The target was 5-formyltetrahydrofolate cyclo-ligase from a Deltaproteobacteria bacterium.

Target sequence: MADTKAEWRERLQRARRSIDMGTRREAGADVVARLARLREFIGARSVLLYASLGAELDVHALARAAWHARKDVYRPASAEPPPTWVRDDSSPSEPSIEEPLAAGARDVPEGAASSERFALPILLIAPGVGFDAFGRRLGRGRGYYDRAIAALRDAGDVVIVGVAYDAQVVDALPQDPWDQRVDLVVTERRVLVPKPSPHCDPSRPAREEVRDDR

Starting nanobody, numbered sequentially along the chain: QVQLQESGGGLVQAGGSLRLSCTASGRTGGIRAMGWFRQAPGKDREFVAAIYSFDGSTDNAGSVKGRFTISRDNAKNTVYLQMNSLKPEDTAVYYCAARRGRPSRRPEDFEYWGQGTQVTVSS

Co-folded model of the target and the binder:
């Protein structure tokens, strides 16, 4: 029997927690440097950047790079679904990125067209408990980023980058039909360009998805 | 689910030109790389050109460099392949392909494929 999402979450969260603080800081710095060199970062007008929780890779320093390059930076308005975003208007010379985003003054207007809501193209930096070679993302089970990714892809030009420690990247994760894949995975060791689904066969005409059979 | 529809193939004399079009429809919001592959009878599918909509960069196979130009109309979700100075060895079925994220030259990296359009270059 293949491992369940719950079993993978427990295994990968334990592996992440075992990484000492010095190694976590070095990994965060390495990932930020890799992210800042991506052609997708260089070309983005909007950067949507998570606030790290617990042992999650800390990439907060990317916001300063984004502000220096005069990009708009957004953060989750709430940890609770549905996902909403607030603009972080800190200037490149201002140090504060850890203060709570001001309500209202930085809110993206509800119901705005995607171009009015975020300047395109959009780069989303997404956390996860795990990632695999196909761009699957294992989250904490709430579906927050699956909903966020789907909405952003419907709204326009977006690239989704999953970030994690390299130990959180595995060969294959279980998948539900609603799960959203990322376009790149970045770790302290590499940039991984995901393979397409194993059920995509370029020698065949376009057709409906085939269910997995055992 | 993304559908790709090619058009513009046909018969042309050597030295002539054709323009292929490929329109993407369906759930296209995450598609960022589109391109063209071709397959001559008895040969493997070969990379022709690709465009990355995120930054507008293009990549052309050496065999078509300087003769073929790929471009994209973002408003129409349509990619074009302008083929100039056509040679008989360009004769093939041309397939439009698309994927999320960065472009690739490998057919197995593309998730979506059109049905193909025949290009025949007579001597």
């Amino acid at each position: 029997m293949a491992d369940t999402k719950a079993e993978w979450r427990e295994r990968l969260q334990r592996a992440r927690r075992s990484i000492d603080m010095g190694t976590r800081r070095e990994a965060g710095a390495d990932v930020v440097a890799r992210l800042a060199r991506l052609r997708e970062f260089i070309g983005a007008r909007s950067v949507l950047l998570y606030a790290s929780l617990g042992a999650e890779l800390d990439v907060h320093a990317l916001a300063r790079a984004a502000w220096h390059a005069r990009k708009d930076v957004y953060r989750p308005a709430s940890a609770e679904p549905p996902p909403t975003w607030v603009r972080d208007d800190s200037s490149p010379s201002e140090p504060s990125i850890e203060e709570p985003l001001a309500a209202g003054a930085r809110d993206v207007p509800e119901g705005a067209a995607s171009s009015e809501r975020f300047a395109l193209p959009i780069l989303l930096i997404a956390p996860g408990v795990g990632f695999d070679a196909f761009g699957r993302r294992l989250g904490r089970g709430r579906g927050y980023y699956d909903r966020a990714i789907a909405a952003l892809r419907d709204a326009g030009d977006v690239v989704i980058v999953g970030v994690a420690y390299d130990a959180q990247v595995v060969d294959a994760l279980p998948q539900d039909p609603w799960d959203q894949r990322v376009d790149l995975v970045v770790t302290e060791r590499r940039v991984l360009v995901p393979k397409p689904s194993p059920h995509c066969d370029p020698s065949r005409p376009a057709r409906e998805e085939v269910r997995d059979d055992r | 689910q993304v559908q790709l529809q090619e058009s513009g193939g046909g018969l042309v004399q050597a030295g002539g030109s054709l323009r292929l079009s490929c329109t993407a429809s369906g759930r296209t919001g995450g598609i960022r790389a589109m391109g063209w592959f071709r397959q001559a009878p008895g040969k493997d599918r070969e990379f022709v050109a690709a465009i990355y909509s995120f930054d507008g960069s293009t990549d052309n196979a050496g065999s078509v460099k300087g003769r073929f130009t790929i471009s994209r109309d973002n408003a129409k979700n349509t990619v074009y392949l302008q083929m100039n100075s056509l040679k008989p060895e360009d004769t093939a079925v041309y397939y439009c392909a698309a994927r999320r994220g960065r472009p690739s030259r490998r057919p197995e990296d593309f998730e979506y494929w059109g049905q193909g359009t025949q290009v025949t270059v007579s001597s």

All structures and binding effects described here came from computational prediction rather than measurement.

The first step was Arg106Asn, in the binder's CDR3, where the arginine had no steady contact with the target. When the mutation was modeled, the complex was stabilized. Asn106 made no lasting contact either, so the interface offered no direct explanation for the gain. This variant became the parent sequence, the design on which further mutations were made and against which they were judged.

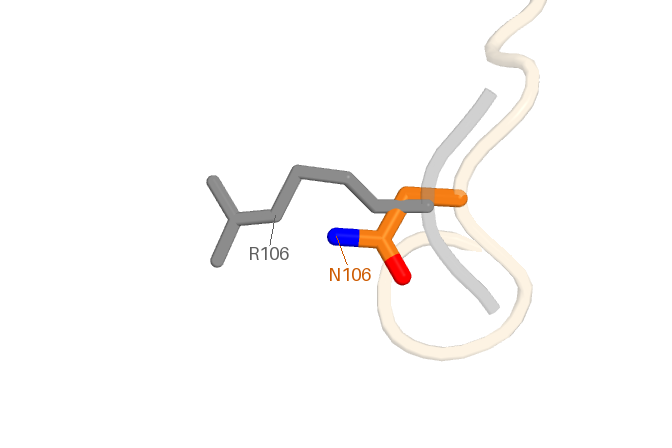
Arg106Asn, with the old side chain in gray and the new one in orange; target residues, blue in close-ups, were too distant to be drawn. Here and below, any dashes link polar atoms that lie close in one sampled model; the text counts only contacts that most of the models share.

Tyr52His changed a CDR2 tyrosine that lay against the target's Arg39 and Glu40 and hydrogen-bonded to Glu40. Predicted affinity showed a steep decline from the parent sequence, and the mutation was dropped. The variant could not be placed on the target with confidence. Histidine is aromatic and can form hydrogen bonds, but it is shorter than tyrosine and probably could not provide the same packing while reaching Glu40.

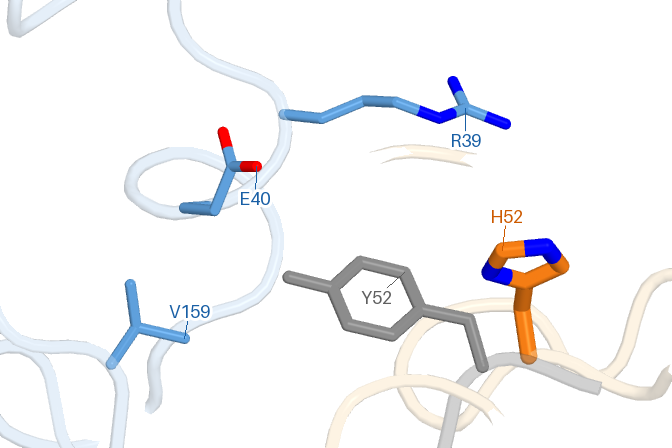
Tyr52His, shown with target residues Arg39, Glu40 and Val159.

Arg102Lys altered a CDR3 arginine that formed a salt bridge with the target's Glu40 and rested against both that residue and Leu184. Computed binding deteriorated sharply, so Arg102 stayed. No reliable pose emerged for the variant. Because lysine kept the positive charge, the site seemed to need something more, perhaps arginine's longer reach or its flat guanidinium group, which can both pack and donate several hydrogen bonds.

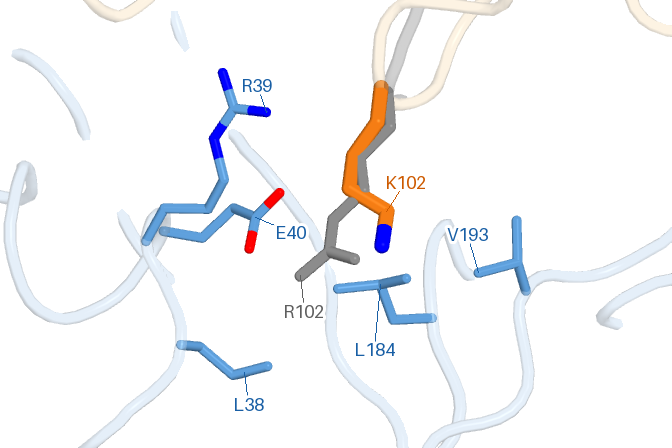
Arg102Lys, laid onto the parent pose beside target residues Leu38, Arg39, Glu40, Leu184 and Val193.

Ser57Leu replaced a CDR2 serine that hydrogen-bonded to the target's Arg39. Modeled with the target, the variant appeared to be a weaker binder and was set aside. Its position on the target was uncertain, but leucine has no hydroxyl to offer Arg39, and trading a small polar group for hydrophobic bulk was a plausible cause.

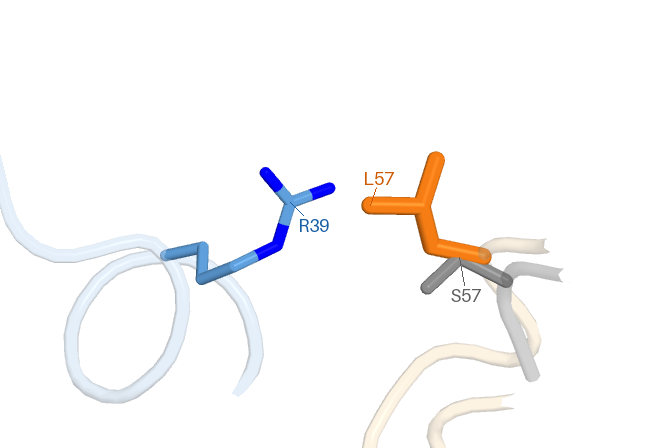
Ser57Leu, shown with the target's Arg39.

The next step, Phe110Trp, enlarged a CDR3 aromatic residue that had no consistent contact with the target. Predicted affinity rose, and Trp110 joined Asn106 in the parent sequence. The tryptophan did not engage the target steadily either, and elsewhere the binder's Arg32 lost its salt bridge to the target's Asp157. These contacts did not account for the improvement, although the larger ring may have helped support the loop from within the nanobody.

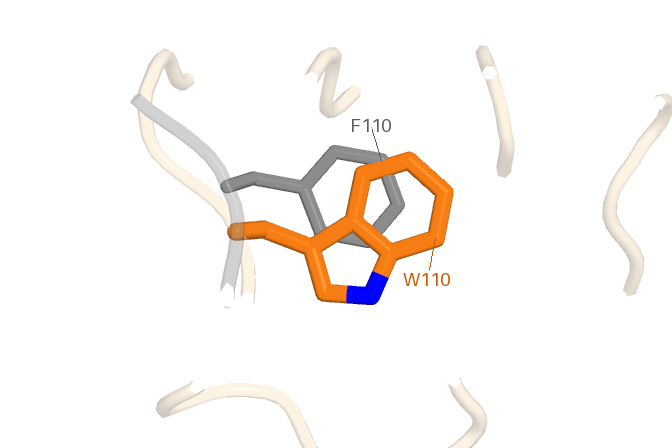
Phe110Trp, with no target residue near enough to be drawn.

Asp55Glu lengthened a CDR2 side chain that formed a salt bridge with the target's Arg39. The calculations indicated that the mutation was roughly neutral toward complex formation, and Asp55 was retained. Glu55 preserved the salt bridge and also leaned against Arg39. The binder's Phe54 gained contact with the target's Ile122 and Val158 while leaving Gly43, and the binder's Arg102 stopped packing against Glu40. Either length of acidic side chain apparently served to pair with Arg39.

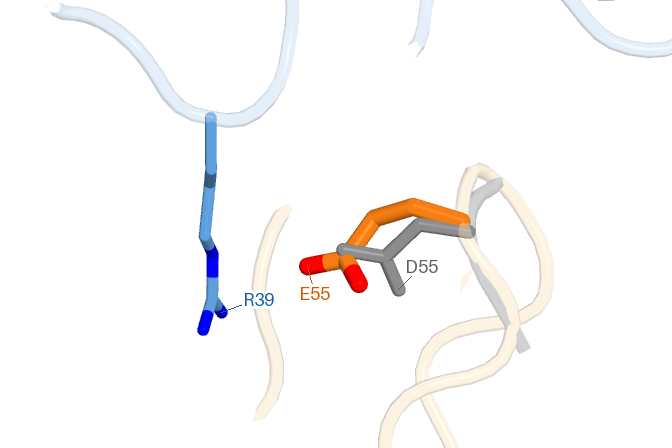
Asp55Glu, shown with the target's Arg39.

Asp55Gln put a neutral amide in place of the same aspartate, the charged partner of the target's Arg39. In the model, the complex was greatly destabilized, and the parent sequence stood. There was no trustworthy pose from which to read new contacts. Glutamine is close in size to the tolerated glutamate, so the comparison pointed to the negative charge as the feature that mattered.

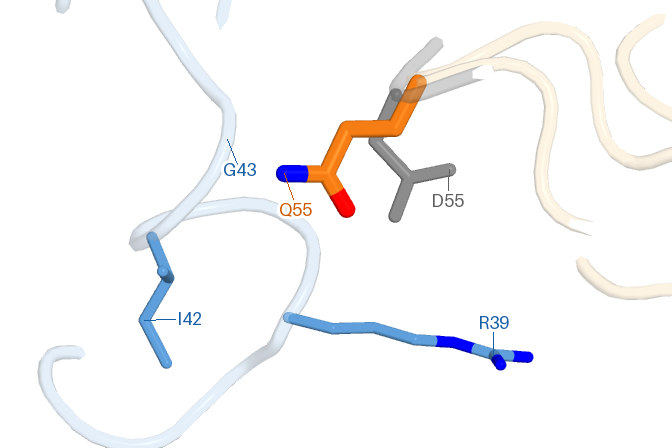
Asp55Gln, shown with target residues Arg39, Ile42 and Gly43.

Gly101His added a side chain to a CDR3 glycine that only grazed the target's Asp183. Computed affinity fell far below that of the parent sequence, and the glycine was kept. The variant had no well-defined placement on the target. The position may have had little room for a side chain, or the loop may have needed backbone angles that glycine adopts most easily.

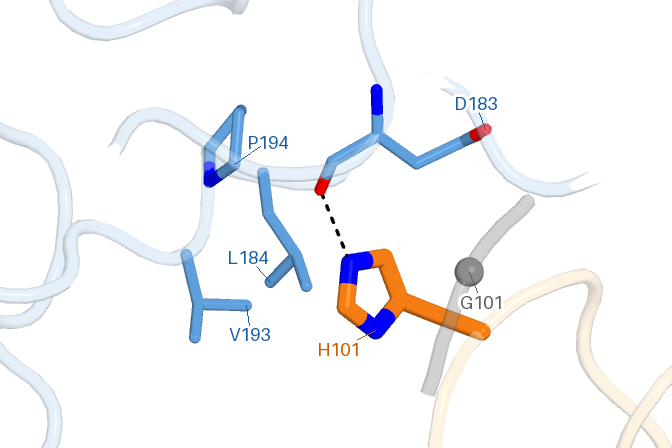
Gly101His, shown with target residues Asp183, Leu184, Val193 and Pro194.

Tyr52Arg returned to the CDR2 tyrosine that packed against the target's Arg39 and Glu40 and hydrogen-bonded to the latter. Predicted binding deteriorated severely, and the mutation was discarded. No convincing bound arrangement was found. Arginine could in principle pair with Glu40, but it probably could not replace the fit of the phenol ring, and it may also have been repelled by Arg39.

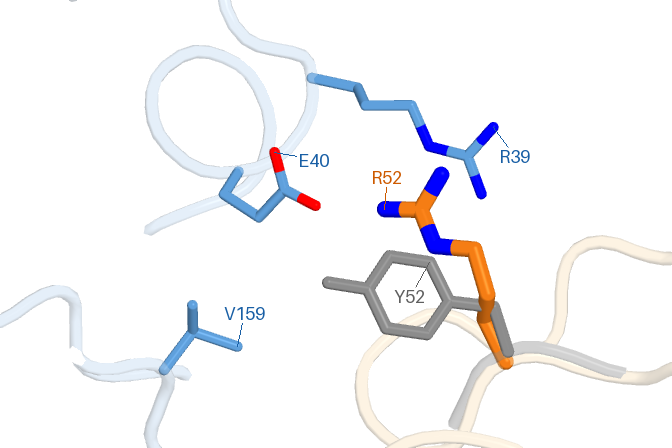
Tyr52Arg, laid onto the parent pose beside target residues Arg39, Glu40 and Val159.

Asp55Trp exchanged the aspartate that paired with the target's Arg39 for a large aromatic residue. The modeled variant seemed a much weaker binder and was not carried forward. Its pose was unresolved. As with glutamine, loss of the negative charge was the likely cause, and the bulky indole evidently offered no adequate substitute.

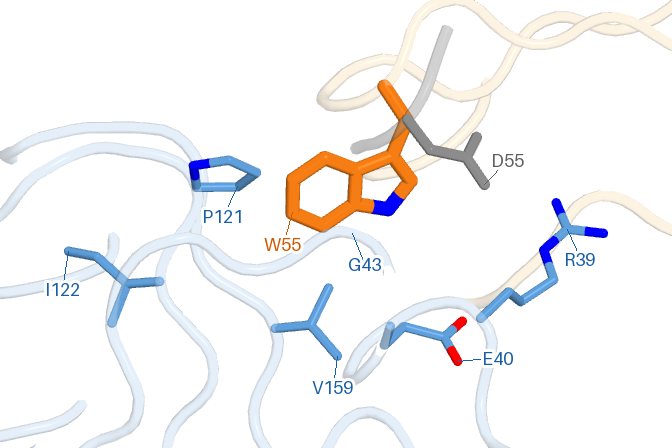
Asp55Trp, laid onto the parent pose among target residues including Arg39, Glu40, Gly43 and Pro121.

Arg32Ile changed a CDR1 arginine that hydrogen-bonded to the target's backbone at Gly156 and Val158 and lay against Asp157. With this mutation, predicted affinity rose substantially, and Ile32 entered the parent sequence. The isoleucine kept only the contact with Asp157, and the binder shifted on the target. Its Phe54 left the target's Gly43 and met Ile122 and Val158, its Arg99 lost a hydrogen bond to the backbone of Pro194, and its Arg100 moved away from the like charge of the target's Arg181.

A compact hydrophobic residue may have let the binder settle with better nonpolar packing and less repulsion, outweighing the lost hydrogen bonds. However, the same change in Phe54 contacts had accompanied Asp55Glu without benefit, so it was unlikely to be the whole explanation.

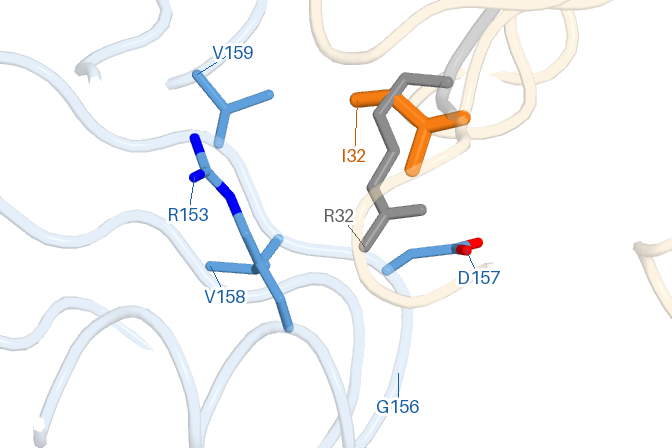
Arg32Ile, shown with target residues Arg153, Gly156, Asp157, Val158 and Val159.

Gly30Leu replaced a CDR1 glycine whose backbone hydrogen-bonded to the backbone of the target's Arg153. The calculations indicated that the mutation strongly disfavored complex formation, so Gly30 remained. Leu30 had no stable contact with the target, and the pose shifted. The binder's Glu111 gained contact with the target's Pro196, but its Arg100 came close to the target's Arg181 again. The added side chain probably prevented the close approach or loop shape needed for the backbone hydrogen bond.

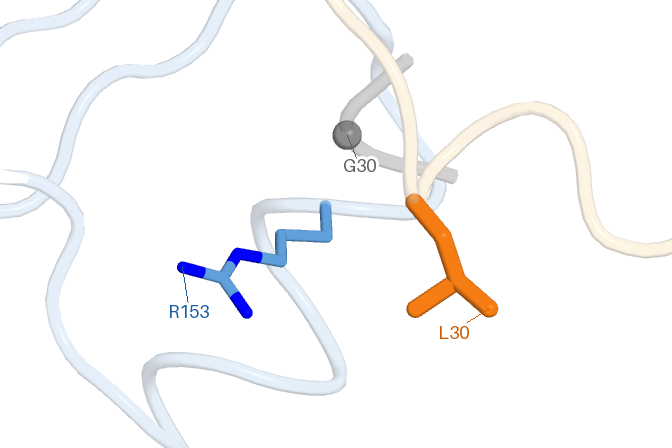
Gly30Leu, shown with the target's Arg153.

Tyr52Asn placed a small amide where the tyrosine had lain across the target's Arg39 and Glu40 and hydrogen-bonded to Glu40. When it was modeled, the complex was heavily destabilized, and the parent sequence was unchanged. The prediction gave no dependable pose. Histidine, arginine and asparagine can all donate hydrogen bonds, so their shared result suggested that the site depended on tyrosine's particular combination of a broad ring and a hydroxyl at its tip.

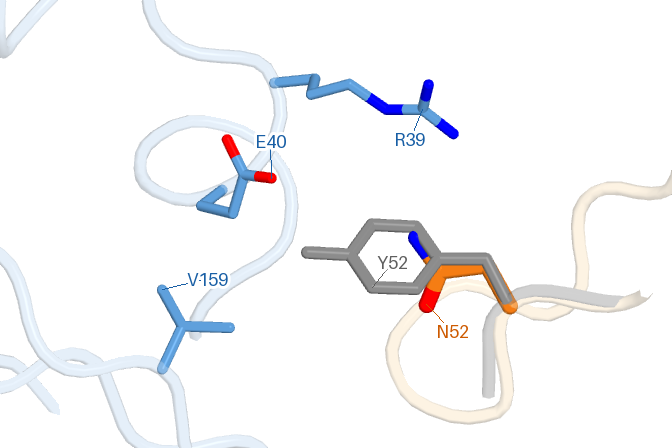
Tyr52Asn, laid onto the parent pose beside target residues Arg39, Glu40 and Val159.

Arg102Tyr revisited the CDR3 arginine, which by then packed against the target's Arg39 and Leu184 while keeping its salt bridge to Glu40. Computed binding deteriorated greatly, and the mutation was rejected. New contacts could not be assigned with confidence. Tyrosine offered a flat surface without the charge, and lysine had offered the charge without the flat group, which suggested that this position needed both.

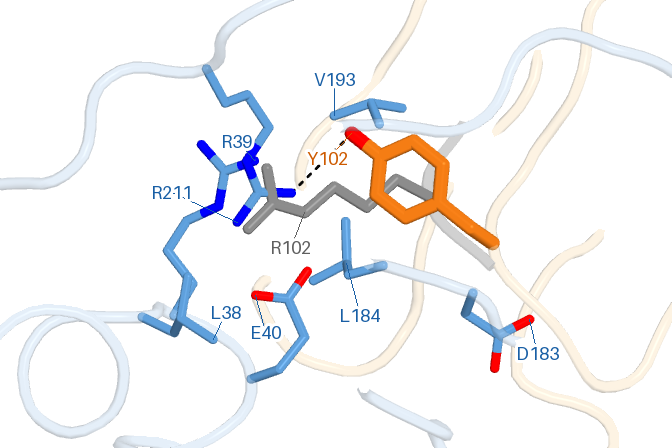
Arg102Tyr, shown with target residues including Leu38, Arg39, Glu40 and Leu184.

Gly101Arg introduced a long, positively charged side chain at the glycine that brushed the target's Asp183. Predicted affinity showed a large decline from the parent sequence, and Gly101 again stayed. The variant found no clear binding position, so there was no evidence of a salt bridge to Asp183. Together with the histidine result, this suggested that space or backbone conformation limited the position.

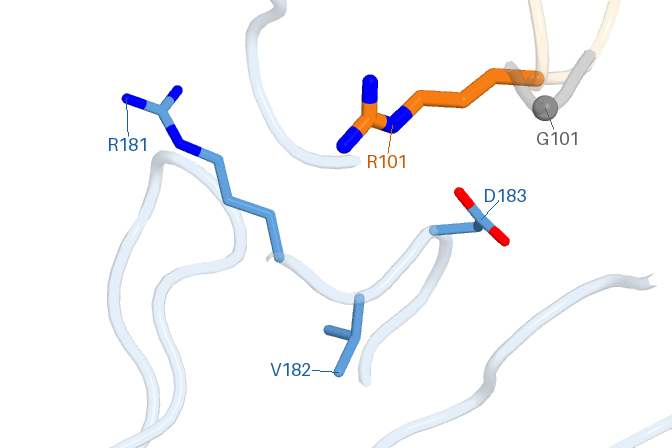
Gly101Arg, shown with target residues Arg181, Val182 and Asp183.

The best design overall carried Arg32Ile, Arg106Asn and Phe110Trp. It had a confidently modeled interface and was predicted to bind far better than the starting nanobody.

Final sequence: QVQLQESGGGLVQAGGSLRLSCTASGRTGGIIAMGWFRQAPGKDREFVAAIYSFDGSTDNAGSVKGRFTISRDNAKNTVYLQMNSLKPEDTAVYYCAARRGRPSRNPEDWEYWGQGTQVTVSS

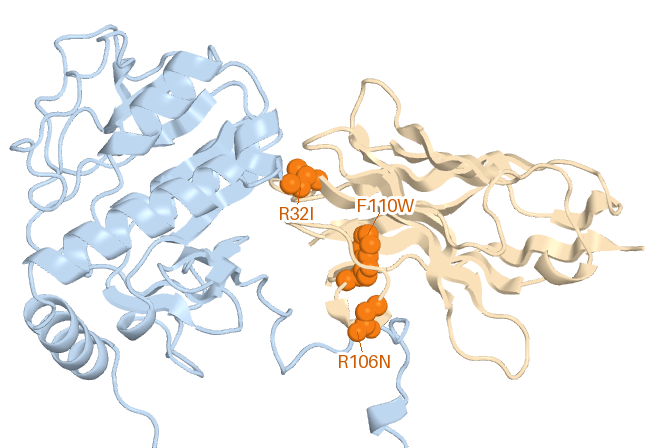
The whole final complex, with the target in pale blue, the binder in pale orange and the side chains that differ from the start as orange spheres.

The predictions favored a binder that surrounded the target's helical Arg39 and Glu40 with complementary side chains. For Arg39, that meant an acid at binder position 55, either aspartate or glutamate, and a hydrogen-bonding serine at 57. For Glu40, it meant tyrosine at 52 and arginine at 102. Beside this polar cluster, the binder's Phe54 lay against Glu40 and a hydrophobic target patch of Ala44, Pro121, Ile122, Val158 and Val159. An aromatic residue looked well suited there, although no alternative was tested.

In CDR1, the predictions favored glycine at 30, for its backbone hydrogen bond to the target's Arg153, and isoleucine over arginine at 32, beside the target's Asp157. In CDR3, they favored glycine at 101, along with Asn106 and Trp110, whose benefits had no evident basis in target contacts. They weighed against removing the negative charge at 55, putting hydrophobic bulk at 57, adding large side chains at 30 or 101, and replacing Tyr52 or Arg102, even with chemically similar residues.